# Shaping a minibinder for a thioredoxin domain

The target is a thioredoxin domain-containing protein from Novosphingobium, possibly just one domain of it: MACLCAGLSLAAAPATRFPAWRATTIDGANLDLSAADRKVVVVNYWATWCAPCRVEMPMLDAAYARFHGEAVEMIGIALDSGASRDKIRRAVRVSFPLARLADTSIKPSQVPGALPETRIYGRDGRLRYTFRAGKDTLDGPTLDRILATLSAER

The starting design is a 92-residue minibinder: QFDLSSSSTFEADLANGTTLSYKDGQLTVSDNESFSFPEGDYIMIGFQLTDENGKEYHLVIPLENDDDDDELDIDEILEAIQEAIQDFLKDQ

The two are predicted to dock like this:
């Protein structure tokens, strides 16, 4: 006689996944930002004409210098149509990768409607934080605490 | 509190150097009467809004090339911009 055992299973909750997983930077490097590397990923959406976007770049760059490596990656996505790589390179001085939207797998429907916006994904590829223009303030101490915390997760 | 028919202004810079300007219910284009998609199936139009309290917002909208030519007419551009501003205002 076969015994029928009924078990209760909990379905996994759906997760918001990182939308950008391939990019060619303005310096010609190819990045694969999929969750397979299990890095915290900081995605900054900006444009050369956006003054508040440029103002926050030094704070982002400082966090990049402190955290980038095996556990953290950062990329800035410039939303300018038709801007040359040289124009983008001249607009800011940062060490983290920069890419034009057109040189990524990110679709126009996935970008924010207001700038700047910074999205932070955990090591599992789930969106954990969004700092929206005009609604959320992102500062260095906050970013550092987030990156330290998310980097320590398994 | 934005009303495109009477109180809002903005300017947008396009990849080909064309400037779109909306003021007093009028949209104007600089010296170009039409434009083309410079790098694929869309362009990103950026512009600024200022609310009644003087707060500035930096907005972007994608305009996708849904037809087979490389040009957008001005009426399509105006409609997309107006819809983007109205959607933004609903979220405030």
């Amino acid at each position: 006689m076969a015994c029928l055992c009924a078990g209760l299973s909990l379905a996994a909750a759906p997760a918001t996944r990182f939308p950008a997983w391939r990019a060619t930077t303005i310096d010609g490097a190819n990045l694969d930002l999929s969750a397979a590397d299990r890095k915290v990923v900081v995605v900054n959406y900006w444009a050369t004409w956006c003054a508040p976007c440029r103002v926050e770049m030094p704070m982002l760059d400082a966090a990049y210098a402190r955290f980038h490596g095996e556990a953290v990656e950062m990329i800035g996505i410039a939303l300018d149509s038709g801007a040359s790589r040289d124009k983008i390179r001249r607009a800011v001085r940062v060490s983290f990768p920069l890419a034009r939207l057109a040189d990524t797998s990110i679709k126009p429907s996935q970008v924010p409607g207001a700038l700047p916006e910074t999205r932070i994904y955990g090591r599992d590829g789930r969106l954990r934080y969004t700092f929206r223009a005009g609604k959320d303030t992102l500062d260095g101490p906050t970013l550092d605490r987030i990156l330290a915390t998310l980097s320590a997760e398994r | 509190q934005f009303d495109l028919s009477s109180s809002s202004t903005f300017e947008a810079d396009l990849a080909n150097g064309t400037t779109l300007s909306y003021k007093d219910g009028q949209l104007t284009v600089s010296d170009n009467e039409s434009f083309s998609f410079p790098e694929g199936d869309y362009i990103m139009i950026g512009f600024q809004l200022t609310d009644e309290n003087g707060k500035e917002y930096h907005l972007v909208i994608p305009l996708e090339n849904d037809d087979d030519d490389d040009e957008l007419d001005i009426d399509e551009i105006l409609e997309a911009i107006q819809e983007a501003i109205q959607d933004f205002l609903k979220d405030q």

All structures and binding effects here are computed, with nothing measured in a lab.

The site consists mostly of target loops. On binder strand 6, H58 and V60 form backbone hydrogen bonds with target L115 and G113, respectively, and both lie against target W49. Binder Y42, M44 and P62 cover a patch around target L101 and P108.

Each step mutates the parent, the best design so far. Mutations always refer to the binder.

## The scaffold behind the binding face

Problem: Binder D73, on strand 7, has no lasting contact with the target. What does D73S do?

Solution: Predicted affinity holds level, and the parent stays. The serine makes no contact either, although binder V60 picks up target L79.

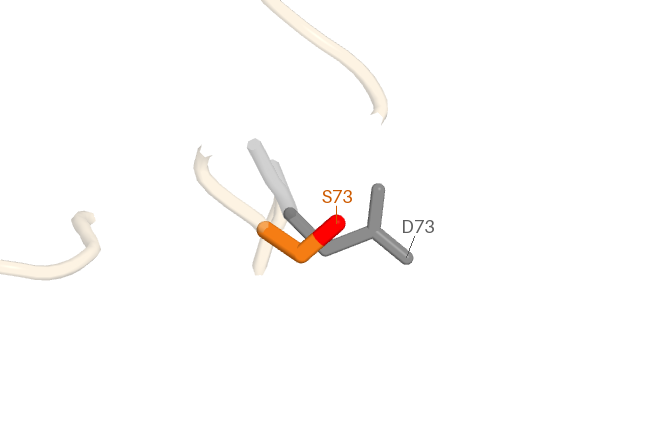
D73S, with no target residue near enough to draw; close-ups show old side chains in gray, new ones in orange and target residues in blue. Each close-up shows one of several predicted models, with close polar atoms joined by dashes; only those that persist from model to model count as bonds in the text.

Problem: Binder L27, on strand 3, also sits off the interface. How does L27Y fare?

Solution: Predicted affinity rises, and Y27 is carried forward. The tyrosine stays off the target, but binder F88 now meets target A114, while binder K55 loses its hydrogen bond to the target's G134 backbone. The larger ring may shift how the binder sits.

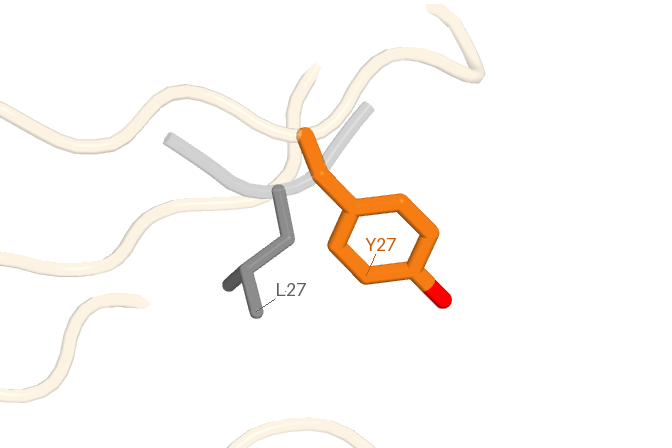
L27Y, with the old binder overlaid on the new pose and no target residue in range.

Problem: Binder Q82, on the helix, has no steady target partner. What comes of Q82V?

Solution: The mutation is predicted to be helpful and joins the parent. Valine finds no partner either, so the contacts leave this gain unexplained.

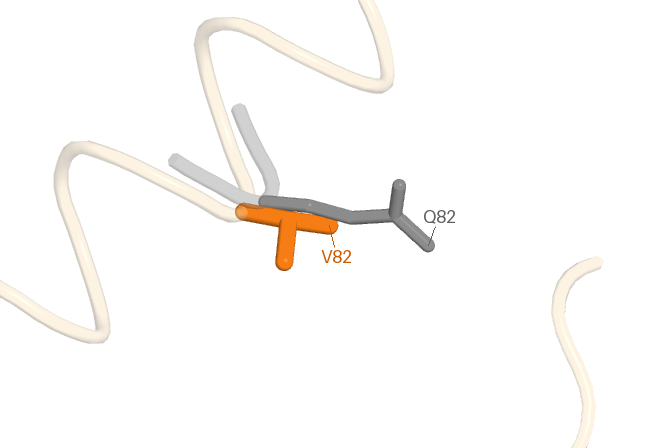
Q82V, with no target residue close enough to show.

## Around target W49 and S81

Problem: This step combines A15E, N16D, F47I and A84R. In the parent, loop residues A15 and N16 and helix residue A84 lack stable target contacts, while F47 on strand 5 grazes target W49. What happens?

Solution: Predicted affinity rises, and all four are kept. Binder E15 rests on target S81 and hydrogen-bonds to it and to the G82 backbone. Binder R84 lies against target G113 and bonds to its backbone. D16 stays free, I47 still grazes W49, and binder Q48 and V60 settle against that tryptophan. Long polar side chains plausibly reach loop atoms that alanine cannot, though no single mutation can take the credit.

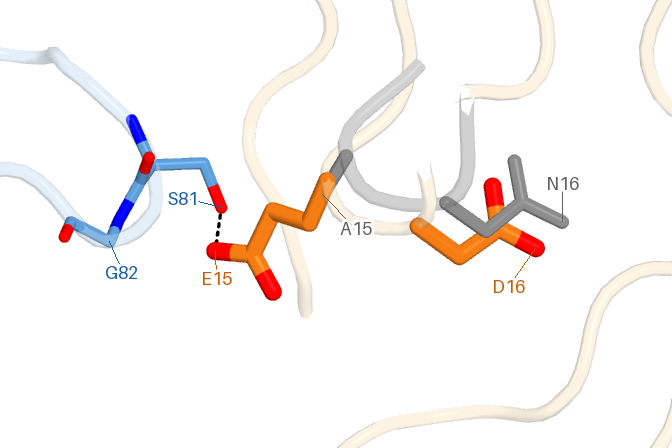
A15E and N16D, with target S81 and G82.

Problem: Binder G46, on strand 5, only brushes target W49. Does G46P change anything?

Solution: It is predicted to be harmless, but is not adopted. Proline presses against W49 while binder Q48 loses that contact, so the two effects may cancel.

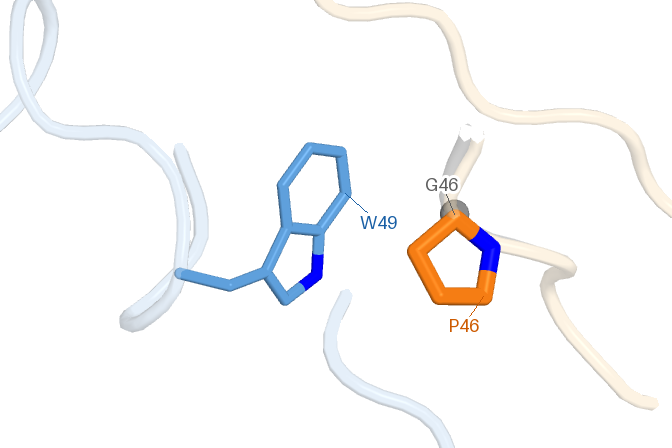
G46P beside target W49.

Problem: On the same strand, binder I43 lightly touches target S81. What about I43L?

Solution: Predicted affinity falls, so I43 stays. Leucine touches S81 just as lightly, and binder M44 gains contact with that serine. The contacts offer no clear cause; perhaps beta-branched isoleucine suits the strand better.

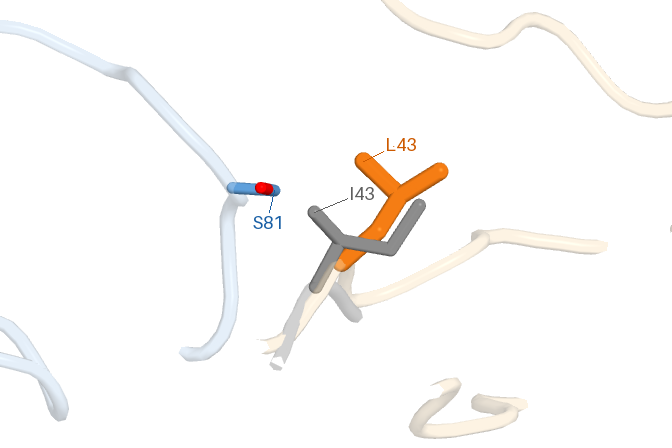
I43L near target S81.

## The binder's outlying loops and first strand

Problem: Binder D68 lies in a loop, clear of the target. What follows from D68G?

Solution: Predicted affinity hardly moves, and the parent stands. Glycine adds no contact, suggesting that this side chain matters little.

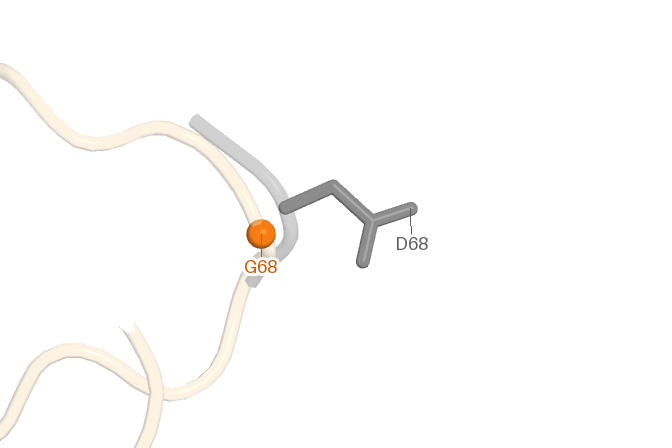
D68G, with no target residue within drawing distance.

Problem: Binder P38 is another loop residue without a target partner. How does P38E compare?

Solution: It is predicted to be harmful and is dropped. E38 makes no contact, but binder E15 trades its hydrogen bonds with target S81 and G82 for one with W49, against which it now rests, and comes near the like-charged target D80. Binder Q48 loses W49. Removing a rigid proline may unsettle this edge from a distance.

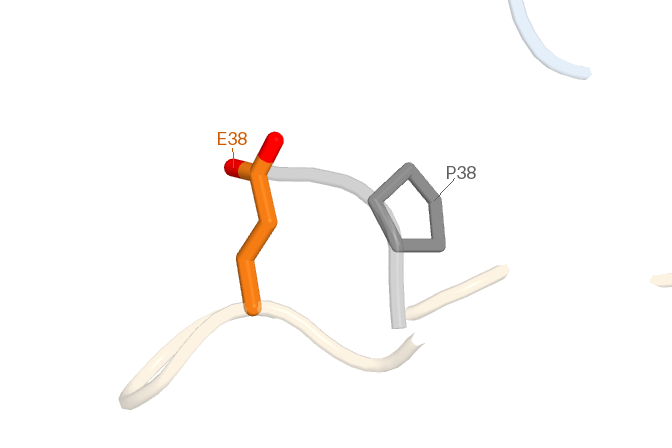
P38E, with the old binder superimposed on the new pose and no target residue nearby.

Problem: Binder D13, on strand 1, does not engage the target. Does D13T matter?

Solution: Predicted affinity is much the same, so D13 remains. Threonine likewise stays out of the interface.

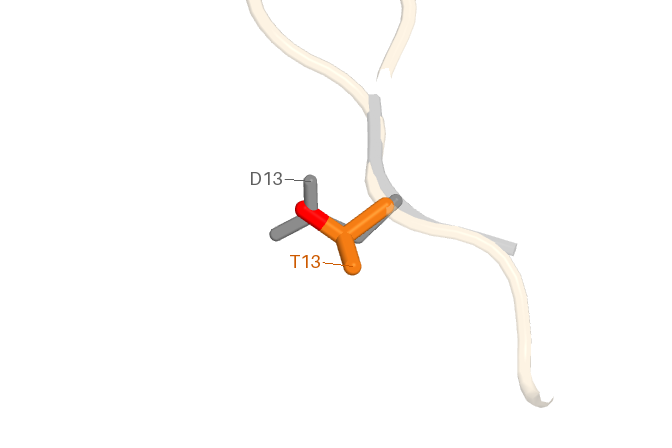
D13T, with no target residue near enough to appear.

Problem: Binder N32 occupies a loop and holds no target contact. What is the effect of N32P?

Solution: Predicted affinity falls, and the parent is retained. P32 has no target partner, yet binder E15 loses its bond to the target's G82 backbone. Proline may force a loop shape that disturbs this contact indirectly.

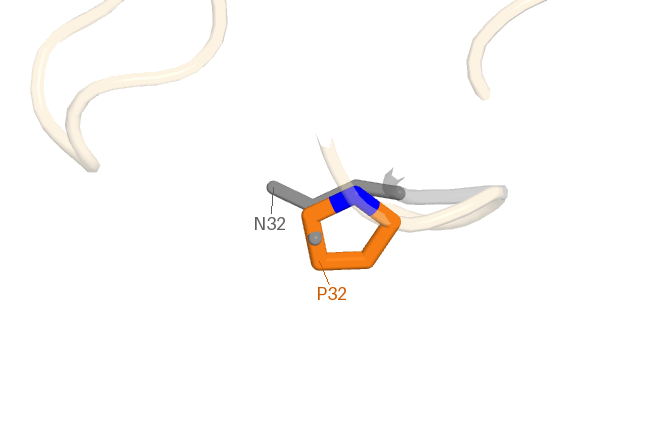
N32P, with no target residue in range.

## The central strands and the helix

Problem: Binder I47 skims target W49, L59 and F88 rest on target A114, and R84 bonds to target G113. What do I47Q, L59M, R84K and F88D do together?

Solution: Predicted affinity falls sharply, and the set is discarded. No reliable binding arrangement emerges, so new contacts cannot be read. Putting a charged aspartate where a ring covered nonpolar A114 is one suspect among the four.

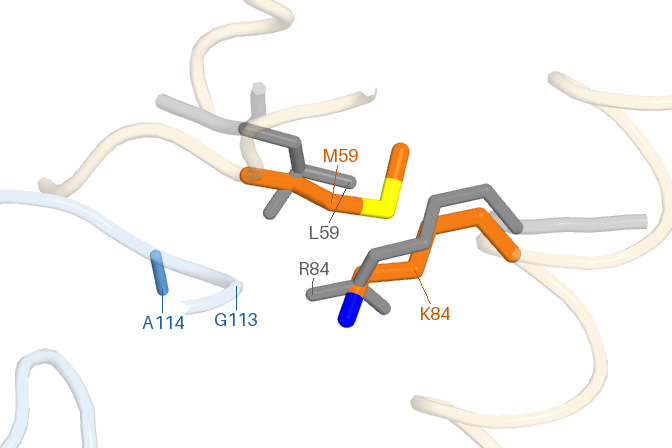
L59M and R84K, with target G113 and A114.

Problem: Binder D3 and E33 in loops and D87 on the helix are off the interface, while I47 skims target W49. Where do D3T, E33D, I47F and D87K lead?

Solution: Together they are predicted to be very harmful, and none is kept. The restored F47 grazes W49, the other three make no contact, and binder Q48 loses W49. That small change hardly explains so large a drop, and the blame cannot be assigned.

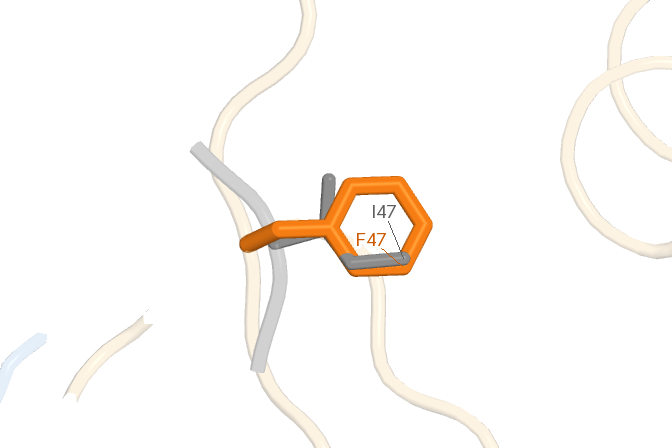
I47F, with no target residue close enough to draw.

Problem: Binder M44 touches target L101, Q48 touches target W49, and P62 touches target P108. Binder V60 nestles among target W49, G113 and L115, bonding to the G113 backbone. How do M44H, Q48Y, V60F and P62I fare?

Solution: Predicted affinity falls steeply, leaving the parent in place. The variant cannot be placed on the target with confidence. Phenylalanine may be too bulky for valine's niche, or histidine too polar for L101, but this step does not separate the causes.

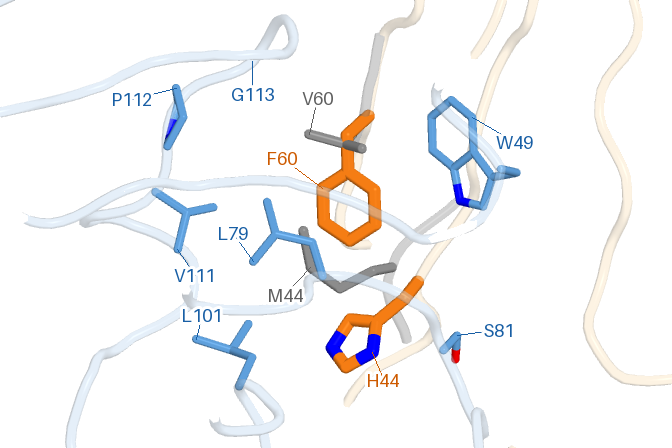
V60F and M44H overlaid on the parent's pose, with target residues including W49, L79, L101 and G113.

Problem: Binder H58 lies against target W49, C50 and P52 and pairs its backbone with target L115. What does H58N do?

Solution: The swap is predicted to be harmless, though the parent keeps histidine. Asparagine preserves all those contacts, probably because the hydrogen bond uses the backbone and the smaller side chain still fits.

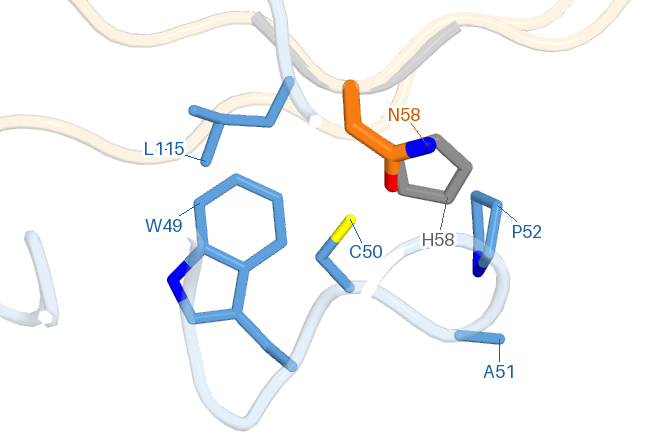
H58N, with target W49, C50, A51, P52 and L115.

Problem: Near the helix's end, binder D91 makes glancing contact with target K135. What does D91Y bring?

Solution: Predicted affinity is essentially unchanged, and D91 stays. Tyrosine forms no lasting contact, suggesting that the aspartate contributes little despite the nearby positive charge.

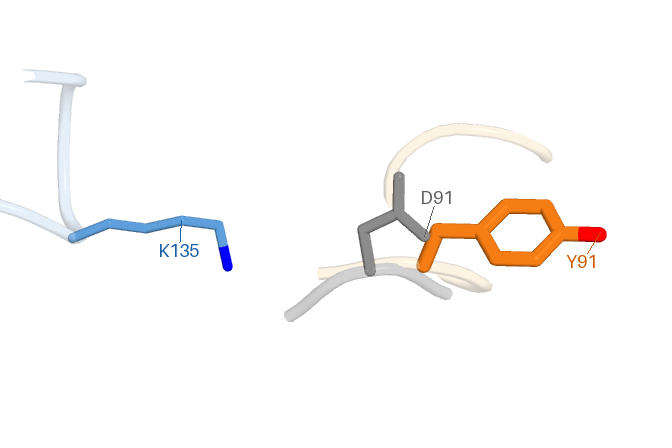
D91Y near target K135.

## The whole interface

The best design carries A15E, N16D, L27Y, F47I, Q82V and A84R, and its predicted affinity is far above the start's: QFDLSSSSTFEADLEDGTTLSYKDGQYTVSDNESFSFPEGDYIMIGIQLTDENGKEYHLVIPLENDDDDDELDIDEILEAIVERIQDFLKDQ

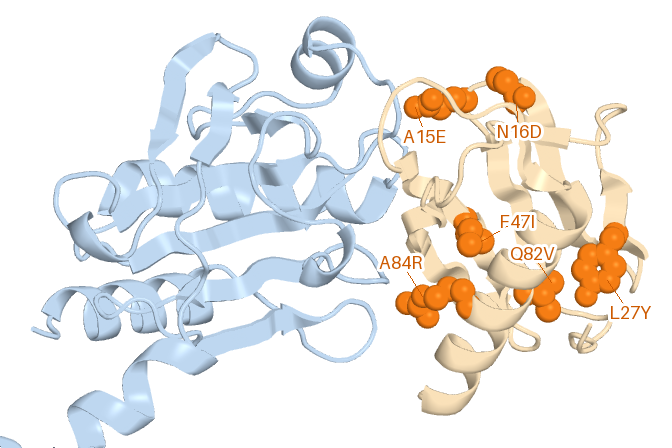
The final complex, with the target pale blue, the binder pale orange and side chains that differ from the start as orange spheres.

The predictions favor a binder strand that pairs with the backbone of target G113 and L115. Binder position 58 accepts histidine or asparagine, while a compact valine at 60 meets target W49, as does Q48. Largely nonpolar side chains flank this core: binder Y42, M44 and P62 over target L101 and P108, and binder L59 and F88 over target A114.

At the rim, the favored design has long hydrogen-bonding side chains, with E15 reaching target S81 and G82, and R84 reaching target G113. Binder Y27 and V82 are predicted to help without steady target contact.

The predictions argue against leucine at binder position 43, glutamate at 38 and proline at 32, and against changing the size or polarity of several central contacts at once. Even residues off the interface deserve care, since they may hold the contacting ones in place.